# Fitting a minibinder to a bacterial acetyltransferase

The surface this binder covers centres on a helix of the target, a bacterial GCN5-related N-acetyltransferase, where a tryptophan and small alanines lie among acidic side chains. The binder is a helical miniprotein of 66 residues.

Target sequence: MPFTMLETERLRLRRFTESDLSLFMAYRNDPEIARYQGWEGISEAEAWAFIIEQRVARSGTPGEGFQIAIELKETETLIGDCFFKVNTHDKRQAEIGYTLARAYHGKGYATEAVTCWLNYAFQAFHLHRVIAIADCENHSSYALMDRLGMRREGHFIQNAWFKGHWCDEYLYAILRNEWLRAHPVEDASR

Starting binder: MSAADVEEALRRFFGLLDVYRRRGYSAEDLRRIFERFMARRFSRAELRRDPRGRLALRLERALERE

Backbone model:
Amino acid sequence: MPFTMLETERLRLRRFTESDLSLFMAYRNDPEIARYQGWEGISEAEAWAFIIEQRVARSGTPGEGFQIAIELKETETLIGDCFFKVNTHDKRQAEIGYTLARAYHGKGYATEAVTCWLNYAFQAFHLHRVIAIADCENHSSYALMDRLGMRREGHFIQNAWFKGHWCDEYLYAILRNEWLRAHPVEDASR
Amino acid sequence: MSAADVEEALRRFFGLLDVYRRRGYSAEDLRRIFERFMARRFSRAELRRDPRGRLALRLERALERE
Repeated sequence: MPFTMLETERLRLRRFTESDLSLFMAYRNDPEIARYQGWEGISEAEAWAFIIEQRVARSGTPGEGFQIAIELKETETLIGDCFFKVNTHDKRQAEIGYTLARAYHGKGYATEAVTCWLNYAFQAFHLHRVIAIADCENHSSYALMDRLGMRREGHFIQNAWFKGHWCDEYLYAILRNEWLRAHPVEDASR
Repeated sequence: MSAADVEEALRRFFGLLDVYRRRGYSAEDLRRIFERFMARRFSRAELRRDPRGRLALRLERALERE
């Protein structure tokens, strides 16, 4: 049951390794990527410590974020990560997020990666419901949530102070049975 | 933020502190690593309810033991 690796047509979802450091720093420090994130940037010390922490983290620990490395199989290159966190107060609910390096936007990789993770996570962690939160101006992020079949359940007006400005956020959600109906995957015939 | 949650978070962080020190990071680097570690575990509101700075004091004491 512990997560180690998952594969899609083009991607490998895996644990972080120390060799991911430079590419991880590159996309996390890209101003276009960081625009909608809650950080100014990440130092080498912070990035390395994050990778070390994620190598020993247990997926599904309530209240603790878990990051999944997204690797492009063709080049064996880190292209981004998924965020996953089981709810502190109800282990049947979780939050997801994602970040992709800019060069890999617009190619369906985020949809492919998040779909793969949710197919696994709904079963592995016995989830009833998954949420995602995006800045209302992050059009690509919530467009992905729409493509995943998630429902917009909330618009939080100026609920986030973010790089010197008040920002609105959308909350998206999907239930297990809605996920299974929307994503009829042929796992046996691959 | 319960005392048990605080002690578990500290135990997890300090279990990695020697690994970070062997990398050669400065005390300032270690403080930033600690802050990110705690921010992933506790909300900003929970961290503000630590008015005596117990988390920061525990870190500074550990850094002084080198």

All structures and outcomes here are computed, with none measured by experiment. Each mutant is made from the best binder so far, the working design, and compared with it. Edits always refer to the binder.

## The charged flanks

With R23Y, D29V, R36V and R41H in place, the binder is predicted to bind far worse. Its Arg23, Arg36 and Arg41 originally form salt bridges with target Glu44, Glu46 and Glu64, respectively, while its Asp29 rests on target Ala45. The mutant cannot be placed reliably, perhaps because it gives up so much positive charge opposite an acidic surface.

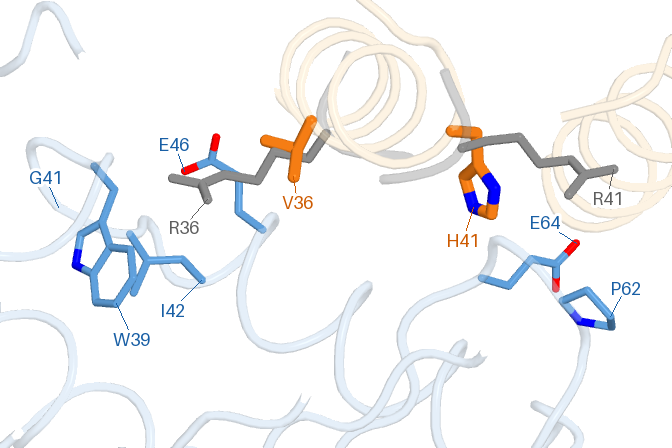
R36V and R41H on the earlier pose near target Glu46 and Glu64, with old side chains gray, new ones orange and target residues blue. In every panel, a dashed line is a polar contact in that particular model; some don't hold up in repeat predictions, and the text doesn't count them.

The modelled grip of the R23N, R41N mutant loosens greatly. Asparagine is shorter than arginine and uncharged, so it cannot replace the salt bridges to target Glu44 and Glu64. No dependable pose emerges, and neither edit can be blamed alone.

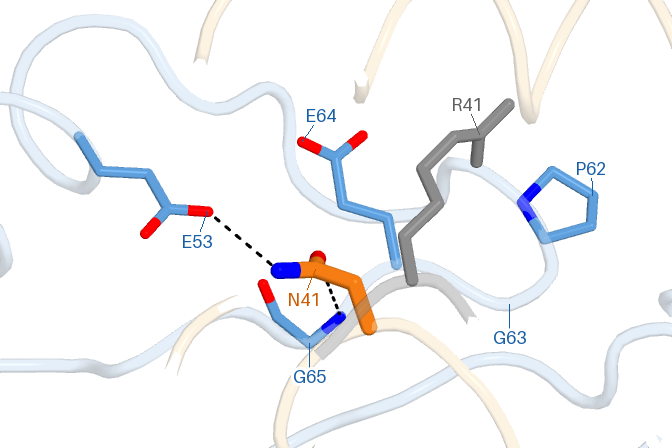
R41N beside target Glu53 and Glu64.

## The loop beside the target's tryptophan

For Y25A with F34A, the computed effect on binding is strongly unfavorable. Binder Tyr25, in the loop after the first helix, lies against target Ala45 and Trp48, whereas binder Phe34 in the second helix has no lasting target contact. The mutant's placement is uncertain, but removing both rings may cost interface packing and internal support.

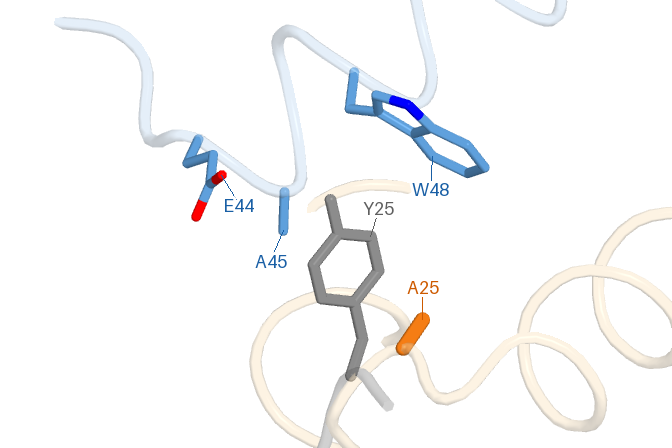
Y25A overlaid on the earlier pose, near target Ala45 and Trp48.

Carrying V19I, Y25P and R36G, the binder is expected to bind worse. Its Ile19 keeps target Trp48 and adds target Ile52, but its Pro25 only grazes target Ala45, and both that position and binder Tyr20 lose the tryptophan. Binder Gly36 gives up the arginine's contacts with target Gly41, Ile42 and Glu46. Binder Asp29 gains a hydrogen bond to target Ser43 but sits near the like charge of target Glu46. Poorer cover of the tryptophan is one possible cause of the decline.

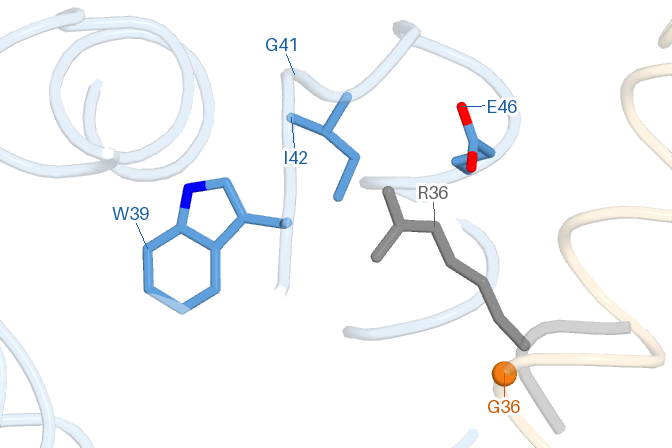
R36G near target Gly41, Ile42 and Glu46.

With Y25I and E64A, the predicted grip tightens, and this mutant replaces the starting binder as the working design. Binder Ile25 preserves the packing against target Ala45 and Trp48, and binder Tyr20 gains a hydrogen bond to the backbone of target Ala49. A compact hydrophobic side chain seems to suit this patch, although E64A, in the third helix with no regular target contact, may contribute.

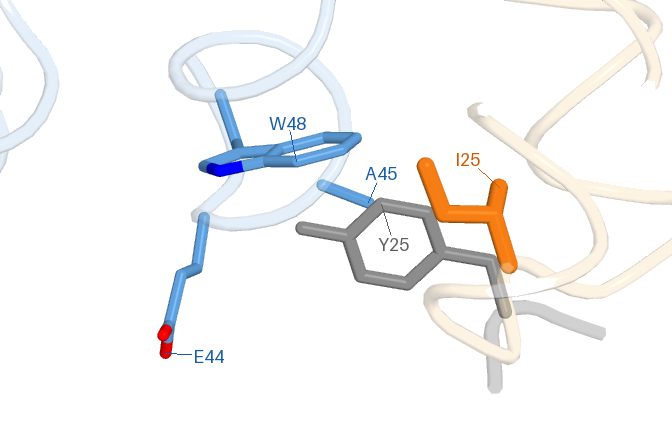
Y25I beside target Ala45 and Trp48.

## Along the binder's first helix

The pair G15P and L16F is computed to be very unfavorable for binding. Binder Leu16 normally meets target Glu53, while binder Gly15 has no stable partner on the target. The mutant finds no convincing pose. Proline lacks the backbone amide hydrogen that a helix uses, so it may distort this stretch.

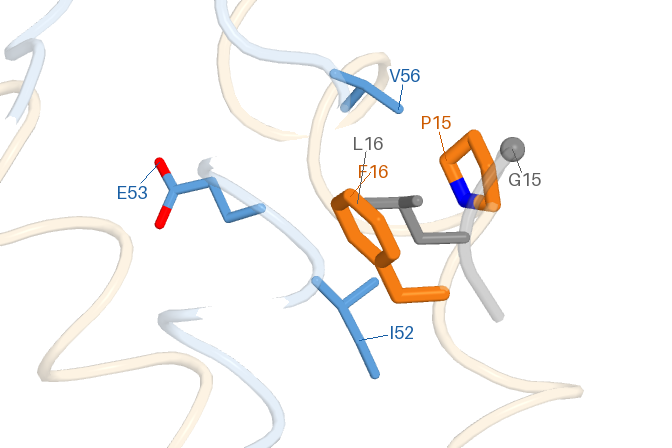
G15P and L16F near target Ile52, Glu53 and Val56.

With L16F, R22A and E66D in place, predicted binding is about the same, so the edits are set aside. Binder Phe16 extends beyond target Glu53 to Ile52 and Val56, while binder positions 22 and 66 stay unengaged. Binder Tyr20 moves its hydrogen bond from target Ala49 to Glu53 and leaves target Ile52, and binder Arg41 loses a salt bridge to target Glu53. Gains and losses may cancel.

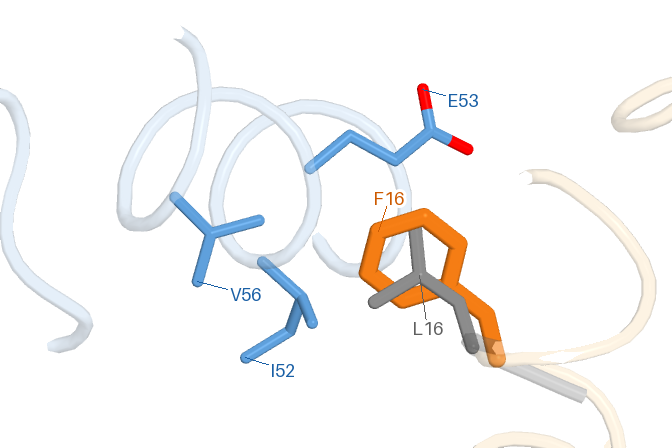
L16F with target Ile52, Glu53 and Val56.

The computed grip of the L16F, V19E, I25Y, R48A mutant loosens. Binder Phe16 reaches target Ile52 and Val56, but binder Glu19 only brushes target Trp48, Ile52 and Arg55, where valine had packed against the tryptophan. The restored binder Tyr25 still covers target Ala45 and Trp48, binder Tyr20 loses its bond to target Ala49, and binder position 48 remains unengaged. A charge at the hydrophobic patch and the reversal of Y25I are both plausible costs.

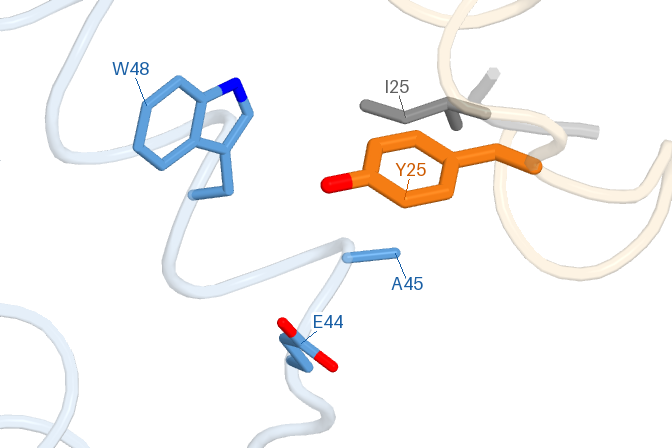
I25Y next to target Ala45 and Trp48.

Together, E8R, L16F and D18P have a favorable predicted effect on binding, and all enter the working design. Binder Phe16 spreads over target Ile52, Glu53 and Val56, and binder Arg8 skims target Thr88. Binder Arg36 gains packing against target Ile42, while binder Tyr20 loses target Ile52 and its bond to target Ala49. Binder Pro18 has no lasting target contact and is tolerated despite its helical position. Since the phenylalanine made the same contacts in a neutral mutant, contacts do not fully explain the gain.

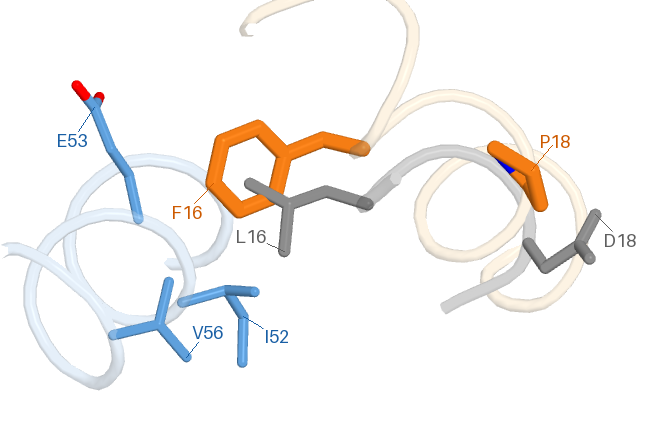
L16F and D18P near target Ile52, Glu53 and Val56.

Given A3D and R22A, the binder is expected to bind about as well as before, and neither edit is kept. Neither position engages the target steadily before or after, which fits the outcome.

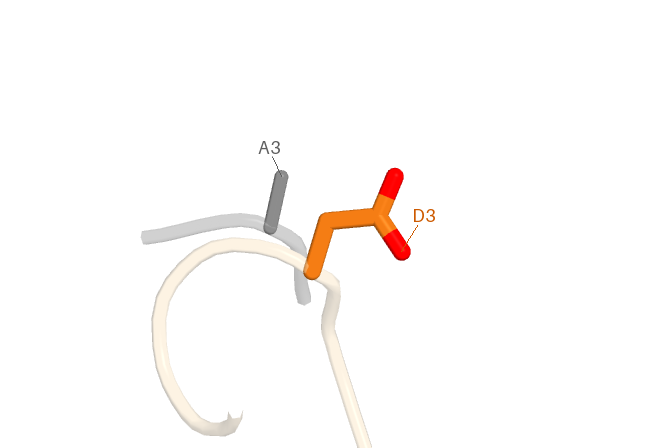
A3D, with no target residue near enough to draw.

## The binder's second helix and the loop beyond

The modelled grip of the E35A, R36G, R49Q, P51V mutant tightens, making it the working design. Of the replaced residues, only binder Arg36 holds the target, lying against target Trp39 and Ile42, bonding to the backbone of target Gly41 and pairing with target Glu46. Those contacts vanish, and binder Phe16 leaves target Ile52. In exchange, binder Asp29 bonds to target Ser43, and binder Arg44 gains a salt bridge to target Asp135 and packing against target Ala160. These gains may outweigh the losses, but R36G also appeared in a poorer mutant and cannot take the credit alone.

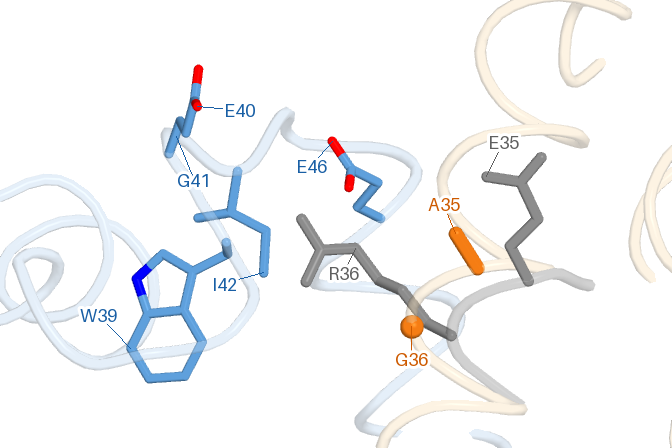
R36G and E35A near target Trp39, Gly41, Ile42 and Glu46.

The combination I25F, F42Q, R44I and A45S is predicted to be highly unfavorable for binding. The pose shifts, with binder Phe25 still against target Ala45 and Trp48, and binder Gln42 bonding to the backbones of target Gly63 and Thr88. However, binder Ile44 loses the arginine's salt bridges to target Asp135 and Glu169 and its packing against target Ala160 and Phe162, and binder Ser45 loses the alanine's light touch nearby. Hydrogen bonds from binder Asp5 to target His89 and binder Asp29 to target Ser43 also go. The new contacts apparently cannot compensate.

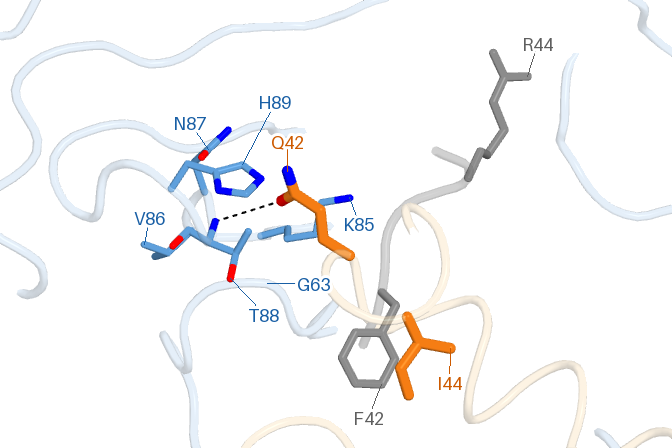
R44I and F42Q, with the old binder overlaid on the new pose, near target Gly63, Lys85 and Thr88.

With R12K, R44F and A45L in place, modelled binding is much worse. Binder Lys12 retains the salt bridge to target Glu64, but binder Phe44 meets only target Trp161, binder Leu45 has no steady partner, and the bonds to target His89 and Ser43 again disappear. Both hydrophobic replacements of binder Arg44 accompany large losses, suggesting that the acidic target strands favor a positive charge.

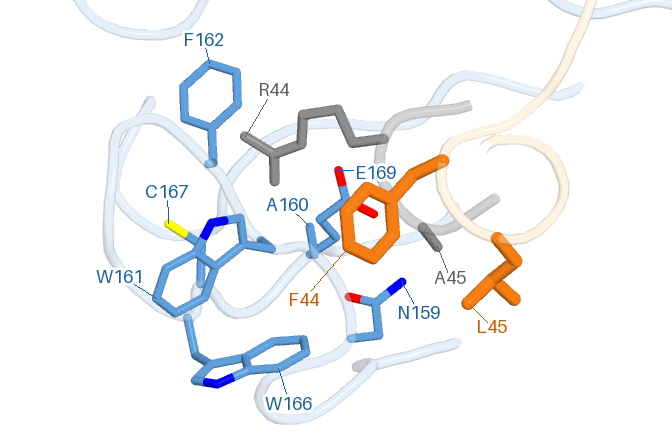
R44F and A45L near target Trp161, Phe162 and Glu169.

## The central face

The predicted grip of the R23V, R32N, F37H mutant loosens sharply. In the working design, binder Arg23 leans on target Trp48, binder Arg32 pairs with target Glu46 and bonds to the backbone of target Gly41, and binder Phe37 lies over target Glu53. The smaller replacements may fail to span these gaps, though there is no trustworthy pose to inspect.

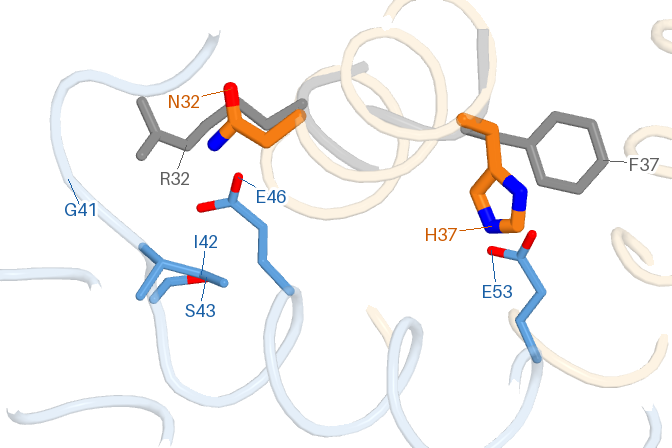
R32N and F37H on the earlier pose, near target Gly41, Glu46 and Glu53.

For R23M with I33A, the computed effect on binding is severely unfavorable. Binder Ile33 fits against target Glu46 and Ala49, and alanine probably leaves a hollow there. Methionine also removes the charge beside target Trp48. With the binding mode unresolved, either edit could be responsible.

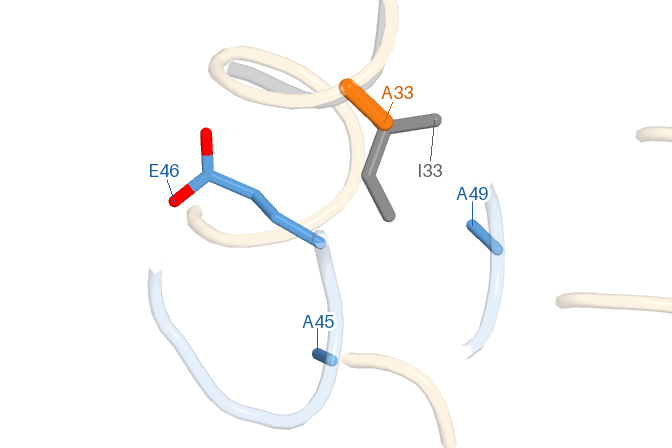
I33A on the earlier pose, beside target Ala45, Glu46 and Ala49.

Bearing F37H and R41I, the binder is expected to bind far worse. Its Arg41 bridges target Glu53 and Glu64 and makes a backbone hydrogen bond to target Lys85, while its Phe37 covers target Glu53. Isoleucine cannot pair with acids, and histidine offers less hydrophobic surface, which may explain why no reliable pose forms.

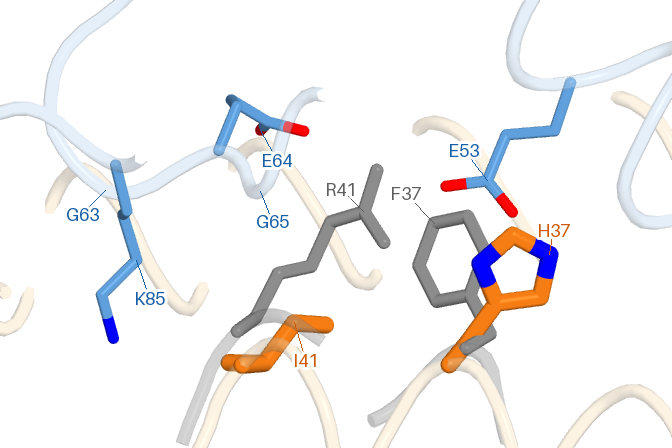
R41I and F37H on the earlier pose, near target Glu53, Glu64 and Lys85.

## The whole interface

The best design overall carries E8R, L16F, D18P, Y25I, E35A, R36G, R49Q, P51V and E64A. It has a confidently modelled interface and is predicted to bind far better than the starting binder.

Final binder: MSAADVERALRRFFGFLPVYRRRGISAEDLRRIFAGFMARRFSRAELRQDVRGRLALRLERALARE

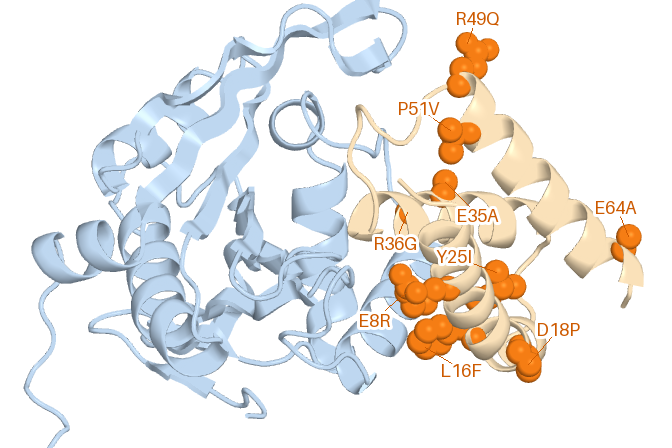
The final complex, with the target pale blue, the binder pale orange and side chains that differ from the start as orange spheres.

The predictions favor a hydrophobic centre along the target helix: binder Tyr20, Ile25 and Ile33 over the patch formed by target Ala45, Trp48 and Ala49, with binder Phe16 and Phe37 beside target Glu53. Around it they favor long, positive side chains, with binder Arg12, Arg32, Arg40 and Arg41 meeting target Glu46, Glu53 and Glu64, and binder Arg44 reaching target Asp135 and Glu169. Binder Arg23 adds packing against target Trp48, and binder Asp5 and Asp29 supply hydrogen bonds. Binder Arg36 can be spared in at least one setting.

Because the edits come in groups, the cautions are inferences. In the binder, the predictions argue against replacing Arg23, Phe37, Arg41 or Arg44, shrinking positions 25 or 33 to alanine, putting an acid at 19, or placing proline at 15 or 25.